# Helix 3 and Helix 4 of a Minibinder on a Bacterial Ig-like Domain

## The site and the starting interface

A tryptophan on a β-strand is the most distinctive residue of this site: a broad aromatic surface with arginines and an aspartate close by. The target is a bacterial Ig-like domain-containing protein from an Elusimicrobiota bacterium, and the binder is a helical minibinder of 77 residues. Every structure and every binding outcome below is calculated, not measured.

Target sequence: MPKILEREQFNATQLSVDYPQQGERVISPQYTLRLSAPEGAKNVEVSIDQGDWRCCRQADGHWWYDWSGYDNGEHEIVARIETQEGGKISSEPHEFFVQL

Starting binder sequence: SEKEIEEIAEAFVKLIKENKDNPGEVAEAIAEKLIEILKKSPEKFYEIRNAMQRRLQEDEEAAEIFREVIEKVYAAQ

This is the structural model for those sequences.
């Protein structure tokens, strides 16, 4: 129980999908996701449409994932970080729309 | 800086919206500038593209020109 309570102490708002914004229409034929994570995050991963977890790259104070080959319609991203303690914290689902 | 990103994106979007009668020419001009930015800083390019997209949510004609811009940038890579 203590480790679960420790994970509940981490504020999920420190892990966010910055772009695309919630509800934004992705109109670009190729898009790079931008994420923010708390200081000390070891790895940032994304799952797009409940797919496999993919590693993001860290650059310029943010985390990035190059996304292409996507279909029109609604999409969902969940982000996940590995904390310094070795646990994992997931974001709420982040929803947006592709309109090519 | 974030302010610089937003100002560049706003300027490019304005240029698109003001030149809808010359879509290929304006797309080429903006793509040329974005290619130079991408060579220097991929993250700055991504930030500008993302900011442009946010400003084009409700203008499909401008969005088509924007798609042409992005396709030209990636074709040059």
């Amino acid at each position: 129980m203590p480790k679960i309570l420790e994970r509940e102490q981490f504020n999920a708002t420190q892990l966010s999908v910055d772009y695309p914004q919630q509800g934004e229409r992705v109109i670009s034929p190729q898009y790079t996701l931008r994420l923010s994570a708390p200081e000390g995050a070891k790895n940032v991963e994304v799952s797009i449409d409940q797919g496999d977890w993919r590693c993001c790259r860290q650059a310029d104070g943010h985390w990035w994932y190059d996304w292409s080959g996507y279909d029109n319609g609604e999409h969902e991203i969940v982000a996940r970080i590995e904390t310094q303690e070795g646990g994992k914290i997931s974001s709420e689902p982040h929803e947006f729309f592709v309109q090519l | 800086s974030e302010k610089e990103i937003e100002e560049i994106a706003e300027a490019f979007v304005k240029l698109i919206k003001e030149n809808k009668d010359n879509p290929g020419e304006v797309a080429e001009a903006i793509a040329e500038k974005l290619i130079e930015i991408l060579k220097k800083s991929p993250e700055k390019f991504y930030e500008i593209r993302n900011a442009m997209q946010r400003r084009l949510q409700e203008d499909e004609e401008a969005a088509e020109i924007f798609r042409e811009v992005i396709e030209k940038v990636y074709a040059a890579q």

The tryptophan is the target's Trp64. In the starting model, binder helix 3 crosses the strands, with Glu43 and Tyr46 against Trp64, Glu47 in a salt bridge with target Arg34, and Arg49 and Asn50 at target Gln30, Tyr31 and Thr32. Further along, Gln53, Arg54 and Gln57 reach the loop from Gln21 to Ser28. Helix 4 adds Phe66, Arg67, Ile70 and Tyr74 around target Ile27, Pro29, Gln30 and Leu100. This starting design is the first reference.

## Helix 3 at Gln21 and Glu24, helix 4 at Pro29

The first candidate carries E10K and R54Y. The pair is tolerated, with predicted affinity essentially unchanged, and the reference stays. Residue 10, on helix 1, has no steady target contact before or after. On helix 3, Arg54 lies against target Tyr19 and Gln21, whereas Tyr54 lies against Gln21 and Glu24. One plausible reading is that the aromatic ring's new contacts roughly offset the lost ones.

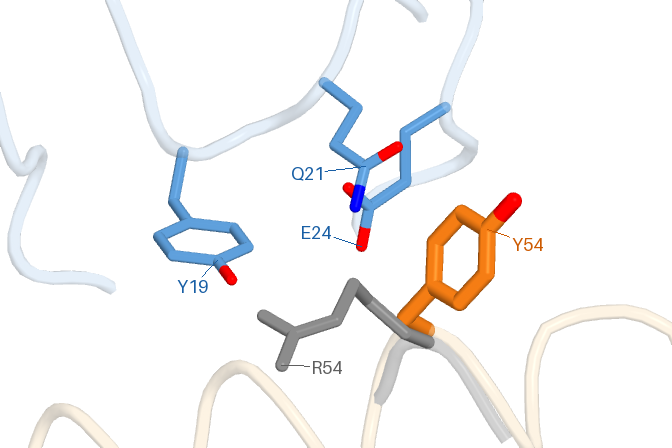
Close-up of R54Y with target residues Tyr19, Gln21 and Glu24; the old side chain is gray, the new one orange and the target blue. These views use one predicted model apiece and draw its polar contacts as dashes; the text goes by what most predictions agree on, which may be fewer bonds.

The next candidate combines E60G and I70M, both on helix 4. Predicted affinity falls sharply, and the reference is kept. Met70 still rests on target Pro29, as Ile70 does, while Glu60 only grazes Gln99 and Gly60 has no contact. Elsewhere, binder Arg67 loses its packing on Pro29. These small shifts do not explain so large a drop.

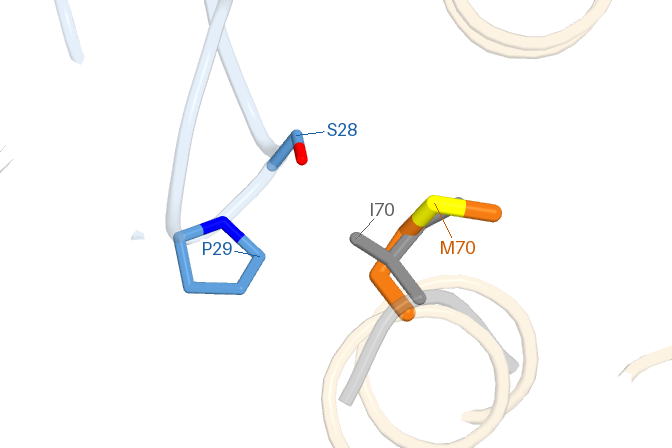
Close-up of I70M with target residues Ser28 and Pro29.

## The polar face of helix 3 at Arg34, Gln30 and Thr32

Four swaps come together in the third candidate: E43P, R49Y, R54K and R67K. The set is predicted to be strongly damaging, so the reference is unchanged. In the reference, Arg49 hydrogen-bonds to target Thr32 and to the backbone of Gln30, and Arg67 bonds to the backbones of Ile27 and Gln99. The model cannot place the new binder reliably, so no new contacts can be read. Replacing charged Arg49 with a neutral tyrosine may contribute, but the four effects cannot be separated.

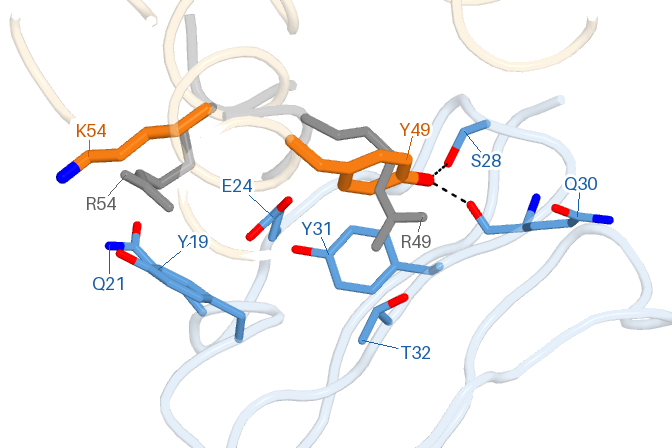
Close-up of R49Y and R54K with target residues Tyr19, Gln21, Glu24, Ser28, Gln30, Tyr31 and Thr32.

The fourth candidate has E47A and Q57D on helix 3, with E60Q and E71N on helix 4. It is predicted to bind far more weakly, and the reference remains. Glu47 pairs with target Arg34 and touches Trp64; Gln57 bonds to the backbone of Arg25; Glu60 and Glu71 sit only at the margin. Again the new pose is unreliable. Alanine has no charge to offer Arg34, which probably costs something, though its share is unknown.

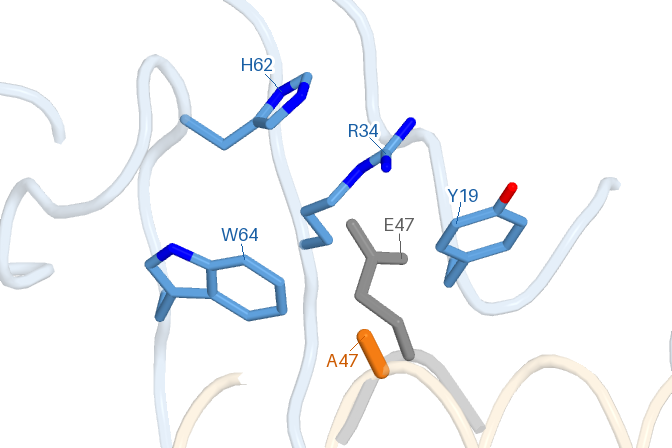
Close-up of E47A with target residues Tyr19, Arg34, His62 and Trp64.

Next come Y46W, E47D, R49N and F66E. The modelled interaction gets much weaker, and the reference stands. Trp46 still packs on target Thr32 and Trp64 but exchanges a hydrogen bond to Arg57 for packing. Asp47 keeps the salt bridge with Arg34 yet loses Trp64. Asn49 makes no steady contact, and Glu66 merely skims Ile27, where Phe66 had packed. A charged side chain is a poor match for greasy Ile27, which may be part of the loss.

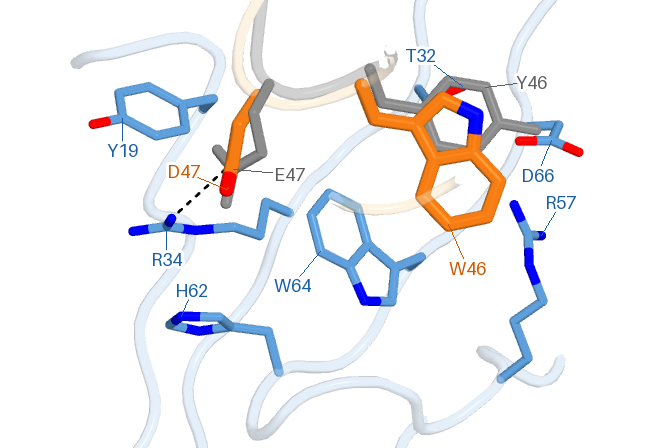
Close-up of Y46W and E47D with target residues Tyr19, Thr32, Arg34, Arg57, His62, Trp64 and Asp66.

The candidate that follows holds R49K, N50D, Q53N and R54K, all on helix 3. The combination is predicted to impair binding severely, leaving the reference in place. In the reference, Asn50 bonds to target Tyr31, while Gln53 bonds to Glu24 and to the backbones of Arg25, Ile27 and Ser28. No trustworthy pose emerges for the variant, so the contacts cannot show which swap matters.

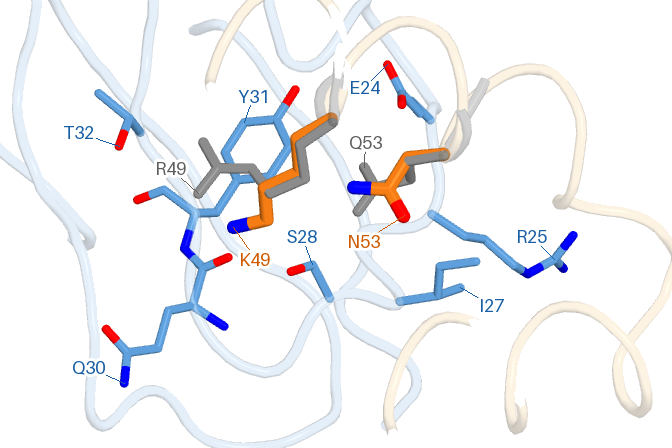
Close-up of Q53N and R49K, with the variant laid onto the earlier design's pose, near target residues Glu24, Arg25, Ile27, Ser28, Gln30, Tyr31 and Thr32.

R49E and F66A make up the seventh candidate. Predicted affinity falls by a large margin, and the reference does not move. Glu49 finds a hydrogen bond to target Ser28 but gives up Arg49's links to Gln30 and Thr32 and its packing on Tyr31. Ala66 no longer reaches Ile27 or Ser28, probably because it is too small. Binder Tyr46 also loses its bond to Arg57. The two swaps are not tested apart here.

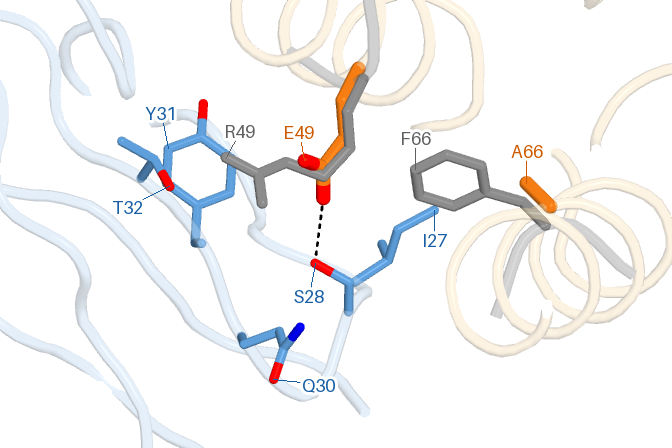
Close-up of R49E and F66A with target residues Ile27, Ser28, Gln30, Tyr31 and Thr32.

## The corner at Arg57, Trp64 and Asp66

The eighth candidate contains Y46D, M52L, R54S and I65K. Together they are predicted to be highly damaging, and the reference holds. Positions 52 and 65 have no steady contact in either model. Ser54 hydrogen-bonds to target Gln21 but loses Arg54's packing. Asp46 stays against Thr32 and Trp64, now close to target Asp66; repulsion between these two negative charges is a likely part of the penalty.

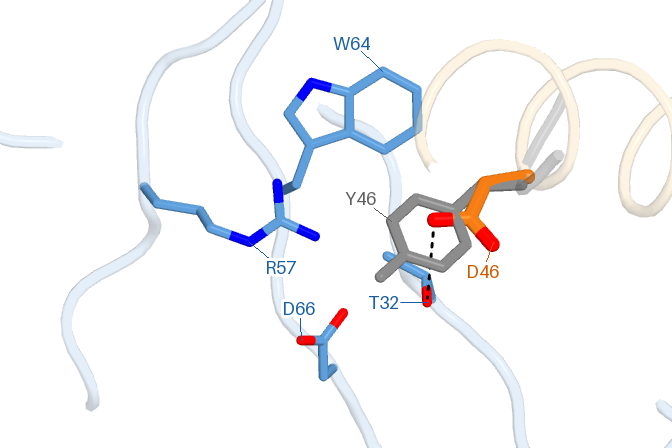
Close-up of Y46D with target residues Thr32, Arg57, Trp64 and Asp66.

E43V, R49T, R67I and Y74H form the ninth candidate. It is predicted to bind much more weakly, so the reference carries on. Glu43 packs against target Ala59, Asp60 and Trp64, and Tyr74 against Gln30. The variant's pose is too uncertain to compare. Isoleucine's side chain cannot form the hydrogen bonds that Arg67 makes to the backbones of Ile27 and Gln99, which may matter, but the other three swaps are equally open to blame.

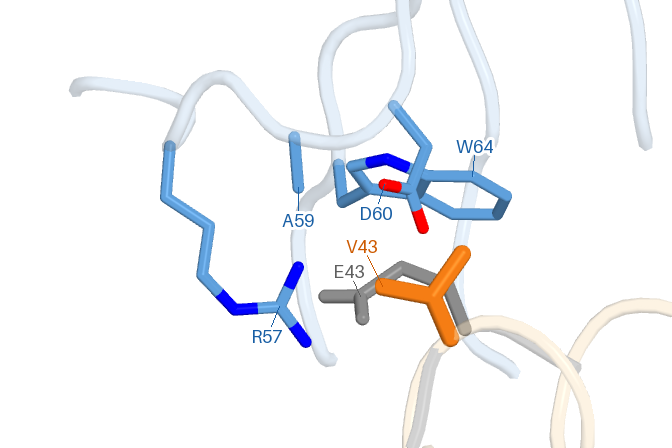
Close-up of E43V with target residues Arg57, Ala59, Asp60 and Trp64.

## Helix 4 over Ile27 and Leu100

The tenth candidate brings R49N, Q57R, F66V and R67M. Predicted affinity drops heavily, and the reference is retained. Phe66 and Arg67 both cover target Ile27, with Arg67 also reaching Pro29 and Leu100. There is no dependable model of the replacements. Q57R would bring a positive charge towards target Arg25, an unfavorable pairing that may add to the loss.

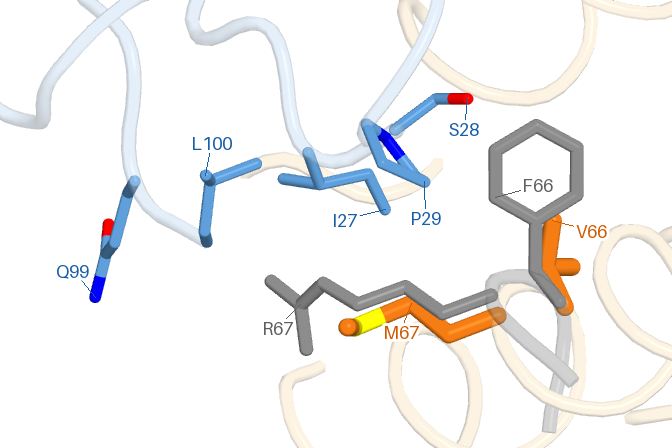
Close-up of R67M and F66V with target residues Ile27, Ser28, Pro29, Gln99 and Leu100.

The next set is Y46R, F66L, R67Y and Y74F. Binding is predicted to be greatly impaired, and the reference stays put. Once more the new interface cannot be modelled with confidence. Y46R exchanges a neutral aromatic for a positive charge near target Arg57, so repulsion is a reasonable suspicion, though not one this combination can isolate.

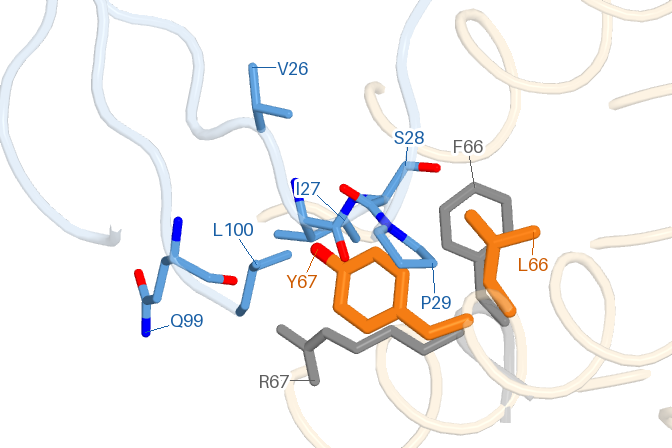
Close-up of R67Y and F66L, with the variant laid onto the earlier design's pose, near target residues Val26, Ile27, Ser28, Pro29, Gln99 and Leu100.

R54K and R67E come next. The modelled interaction is about as strong as before, and the reference is not replaced. The binder, however, sits differently on the target, and neither Lys54 nor Glu67 has a steady contact there. The result therefore says little about how either side chain would serve in the reference pose, and the contacts do not explain the even outcome.

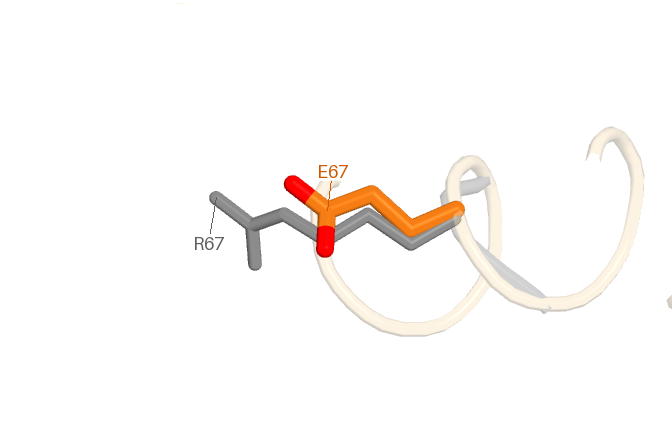
Close-up of R67E, with the old binder laid onto the new pose and no target residue close enough to be drawn.

## The loop from Glu24 to Ser28

The following candidate pairs Q53N on helix 3 with I70W on helix 4. Predicted affinity rises clearly, and this design becomes the reference. Asn53 keeps the hydrogen bonds to target Glu24 and to the backbones of Arg25 and Ile27, but loses the one to Ser28 and the packing on Ile27. Trp70 leaves Pro29 and only brushes Ser28. Tyr46 also loses its contacts with Arg57 and Trp64. On paper contacts are lost, so they do not account for the gain.

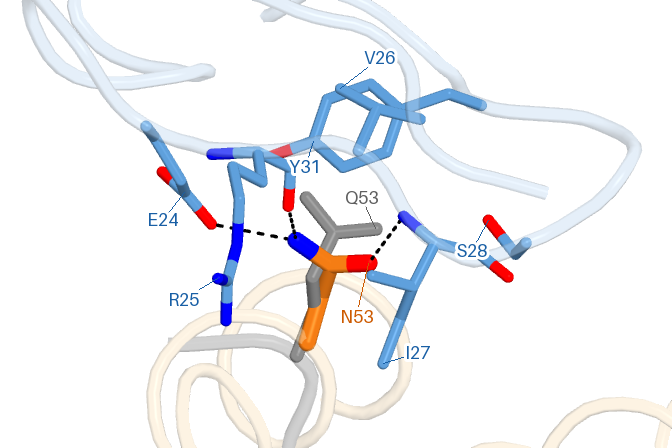
Close-up of Q53N with target residues Glu24, Arg25, Val26, Ile27, Ser28 and Tyr31.

Built on that design, another candidate has P42K, A51R, R54Y and E58D. The group is predicted to be advantageous by a clear margin, and it becomes the new reference. Lys42 and Arg51, at positions without steady contacts before, come near target Arg57 and Arg34, which share their charge; Arg51 also packs on Tyr19. Tyr54 packs on Gln21 and Glu24, with its backbone bonding to Glu24. Asp58 forms a salt bridge with Arg25, where Glu58 had only grazed it. This pairing of opposite charges may help, but the swaps are not separated.

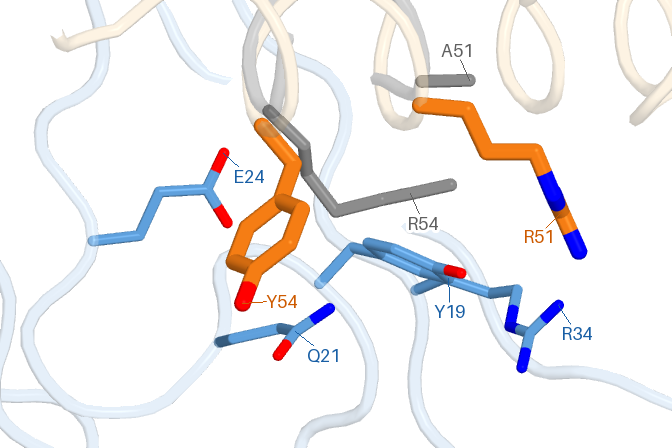
Close-up of R54Y and A51R with target residues Tyr19, Gln21, Glu24 and Arg34.

The next candidate changes Y46F, R51L, N53Q and Y54S. It is predicted to bind far more weakly, and the reference is kept. Phe46 still packs on target Thr32 and Trp64, Leu51 still packs on Tyr19, and Gln53 regains Ile27. Ser54 bonds to Gln21 but loses Tyr54's packing, perhaps because it is so much smaller. Arg49 also loses its bond to Thr32, and Arg67 its packing on Leu100.

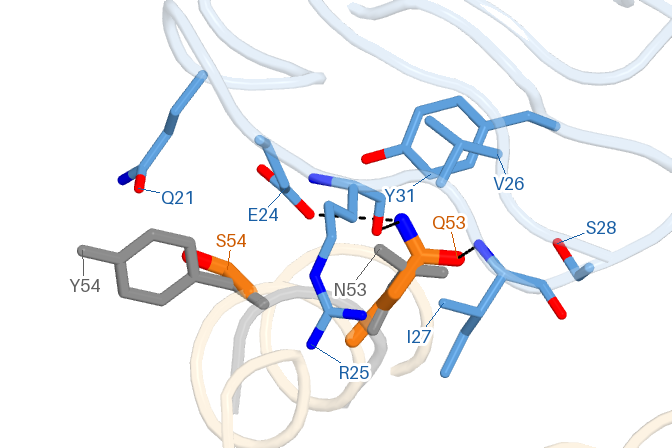
Close-up of N53Q and Y54S with target residues Gln21, Glu24, Arg25, Val26, Ile27, Ser28 and Tyr31.

## The strand face at Tyr19, Tyr31 and Thr32

N50E and Y54W are tried together. Predicted affinity falls steeply, and the reference is unchanged. Trp54 reproduces Tyr54's contacts with target Gln21 and Glu24. Glu50 keeps its packing on Tyr19 and Tyr31 and its bond to the backbone of Thr32, but loses the hydrogen bond to Tyr31. Nearby, Arg49 lets go of the Gln30 backbone and of Tyr31. Those polar losses may contribute, although new contacts from Glu47 and Arg51 to Tyr19 partly obscure the picture.

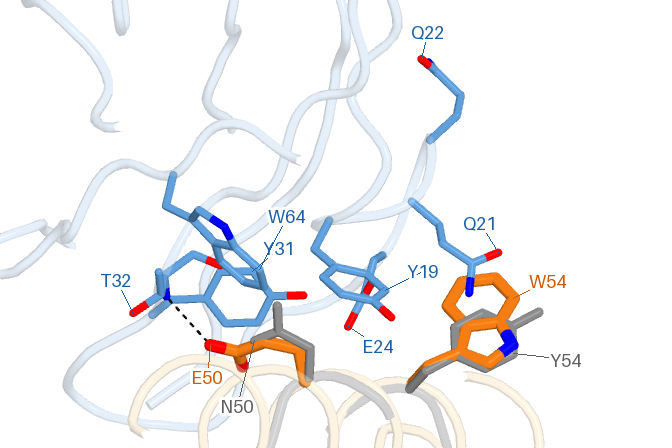
Close-up of N50E and Y54W with target residues Tyr19, Gln21, Gln22, Glu24, Tyr31, Thr32 and Trp64.

R49Q and F66M follow. The pair is predicted to weaken binding clearly, and the reference remains. Gln49 still bonds to the backbone of target Gln30 and gains Ser28, but loses the bond to Thr32 and the packing on Tyr31. Met66 stays on Ile27, as Phe66 does. Glutamine is shorter than arginine and uncharged, a plausible reason for the poorer hold, though F66M may share in it.

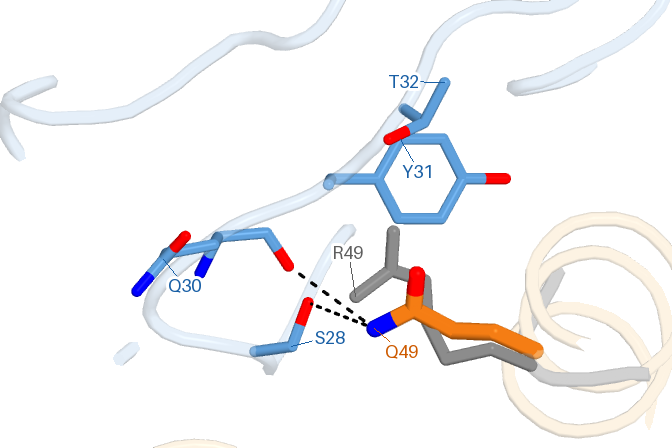
Close-up of R49Q with target residues Ser28, Gln30, Tyr31 and Thr32.

## The start of helix 3 at Arg57 and Asp60

Another candidate has K42I and E43S. The two are tolerated, with no meaningful change in predicted affinity, and the reference is retained. Ile42 has no steady contact, whereas Lys42 sits near like-charged Arg57. Ser43 loses Glu43's salt bridge with Arg57 but hydrogen-bonds to Asp60, which had faced Glu43 with the same charge. Lost attraction and relieved repulsion may roughly cancel.

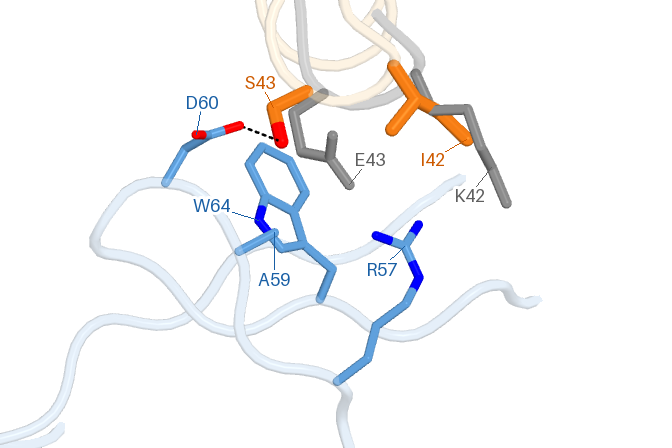
Close-up of E43S and K42I with target residues Arg57, Ala59, Asp60 and Trp64.

## The best design

The best design is the one carrying Q53N and I70W together with P42K, A51R, R54Y and E58D. Its predicted affinity is far higher than that of the starting binder, and its interface is modelled with confidence.

Final binder sequence: SEKEIEEIAEAFVKLIKENKDNPGEVAEAIAEKLIEILKKSKEKFYEIRNRMNYRLQDDEEAAEIFREVWEKVYAAQ

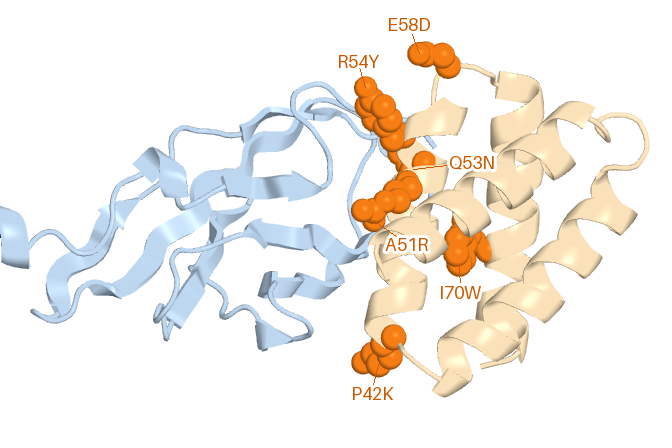
The whole final complex, with the target in pale blue, the binder in pale orange and the side chains that differ from the start as orange spheres.

## What this target wants from a binder

The predictions favor a helix 3 that presents a polar, mostly charged face with an aromatic at position 46. Tyr46 suits target Thr32 and Trp64; tryptophan, phenylalanine, aspartate and arginine all appear there only in much weaker combinations. Glu47 answers Arg34, and both aspartate and alanine occur in sets that lose heavily. Arg49 serves Gln30, Tyr31 and Thr32, and none of its replacements, including lysine and glutamine, appears in a set that holds its ground. Asn50 is best left alone, since both acidic versions come with large losses. None of these positions is tested by itself, so each is a sound default rather than a proven need.

Near the loop, a hydrogen-bonding asparagine at 53, a tyrosine at 54 and an aspartate at 58 facing Arg25 belong to the best design. Their separate worth is unknown, and Asn53 also appears in a failing set. Position 43 looks more forgiving: a small polar serine is tolerated alongside Ile42.

On helix 4, the predictions favor a large aromatic at 66 over Ile27 and an arginine at 67 reaching the backbones of Ile27 and Gln99. Smaller or charged replacements at 66 come only in losing sets, while Glu67 holds even only in a different pose. It seems wise to avoid negative charge beside Asp66, extra positive charge beside Arg25 or Arg57 without compensation, and changing several of these contact residues at once.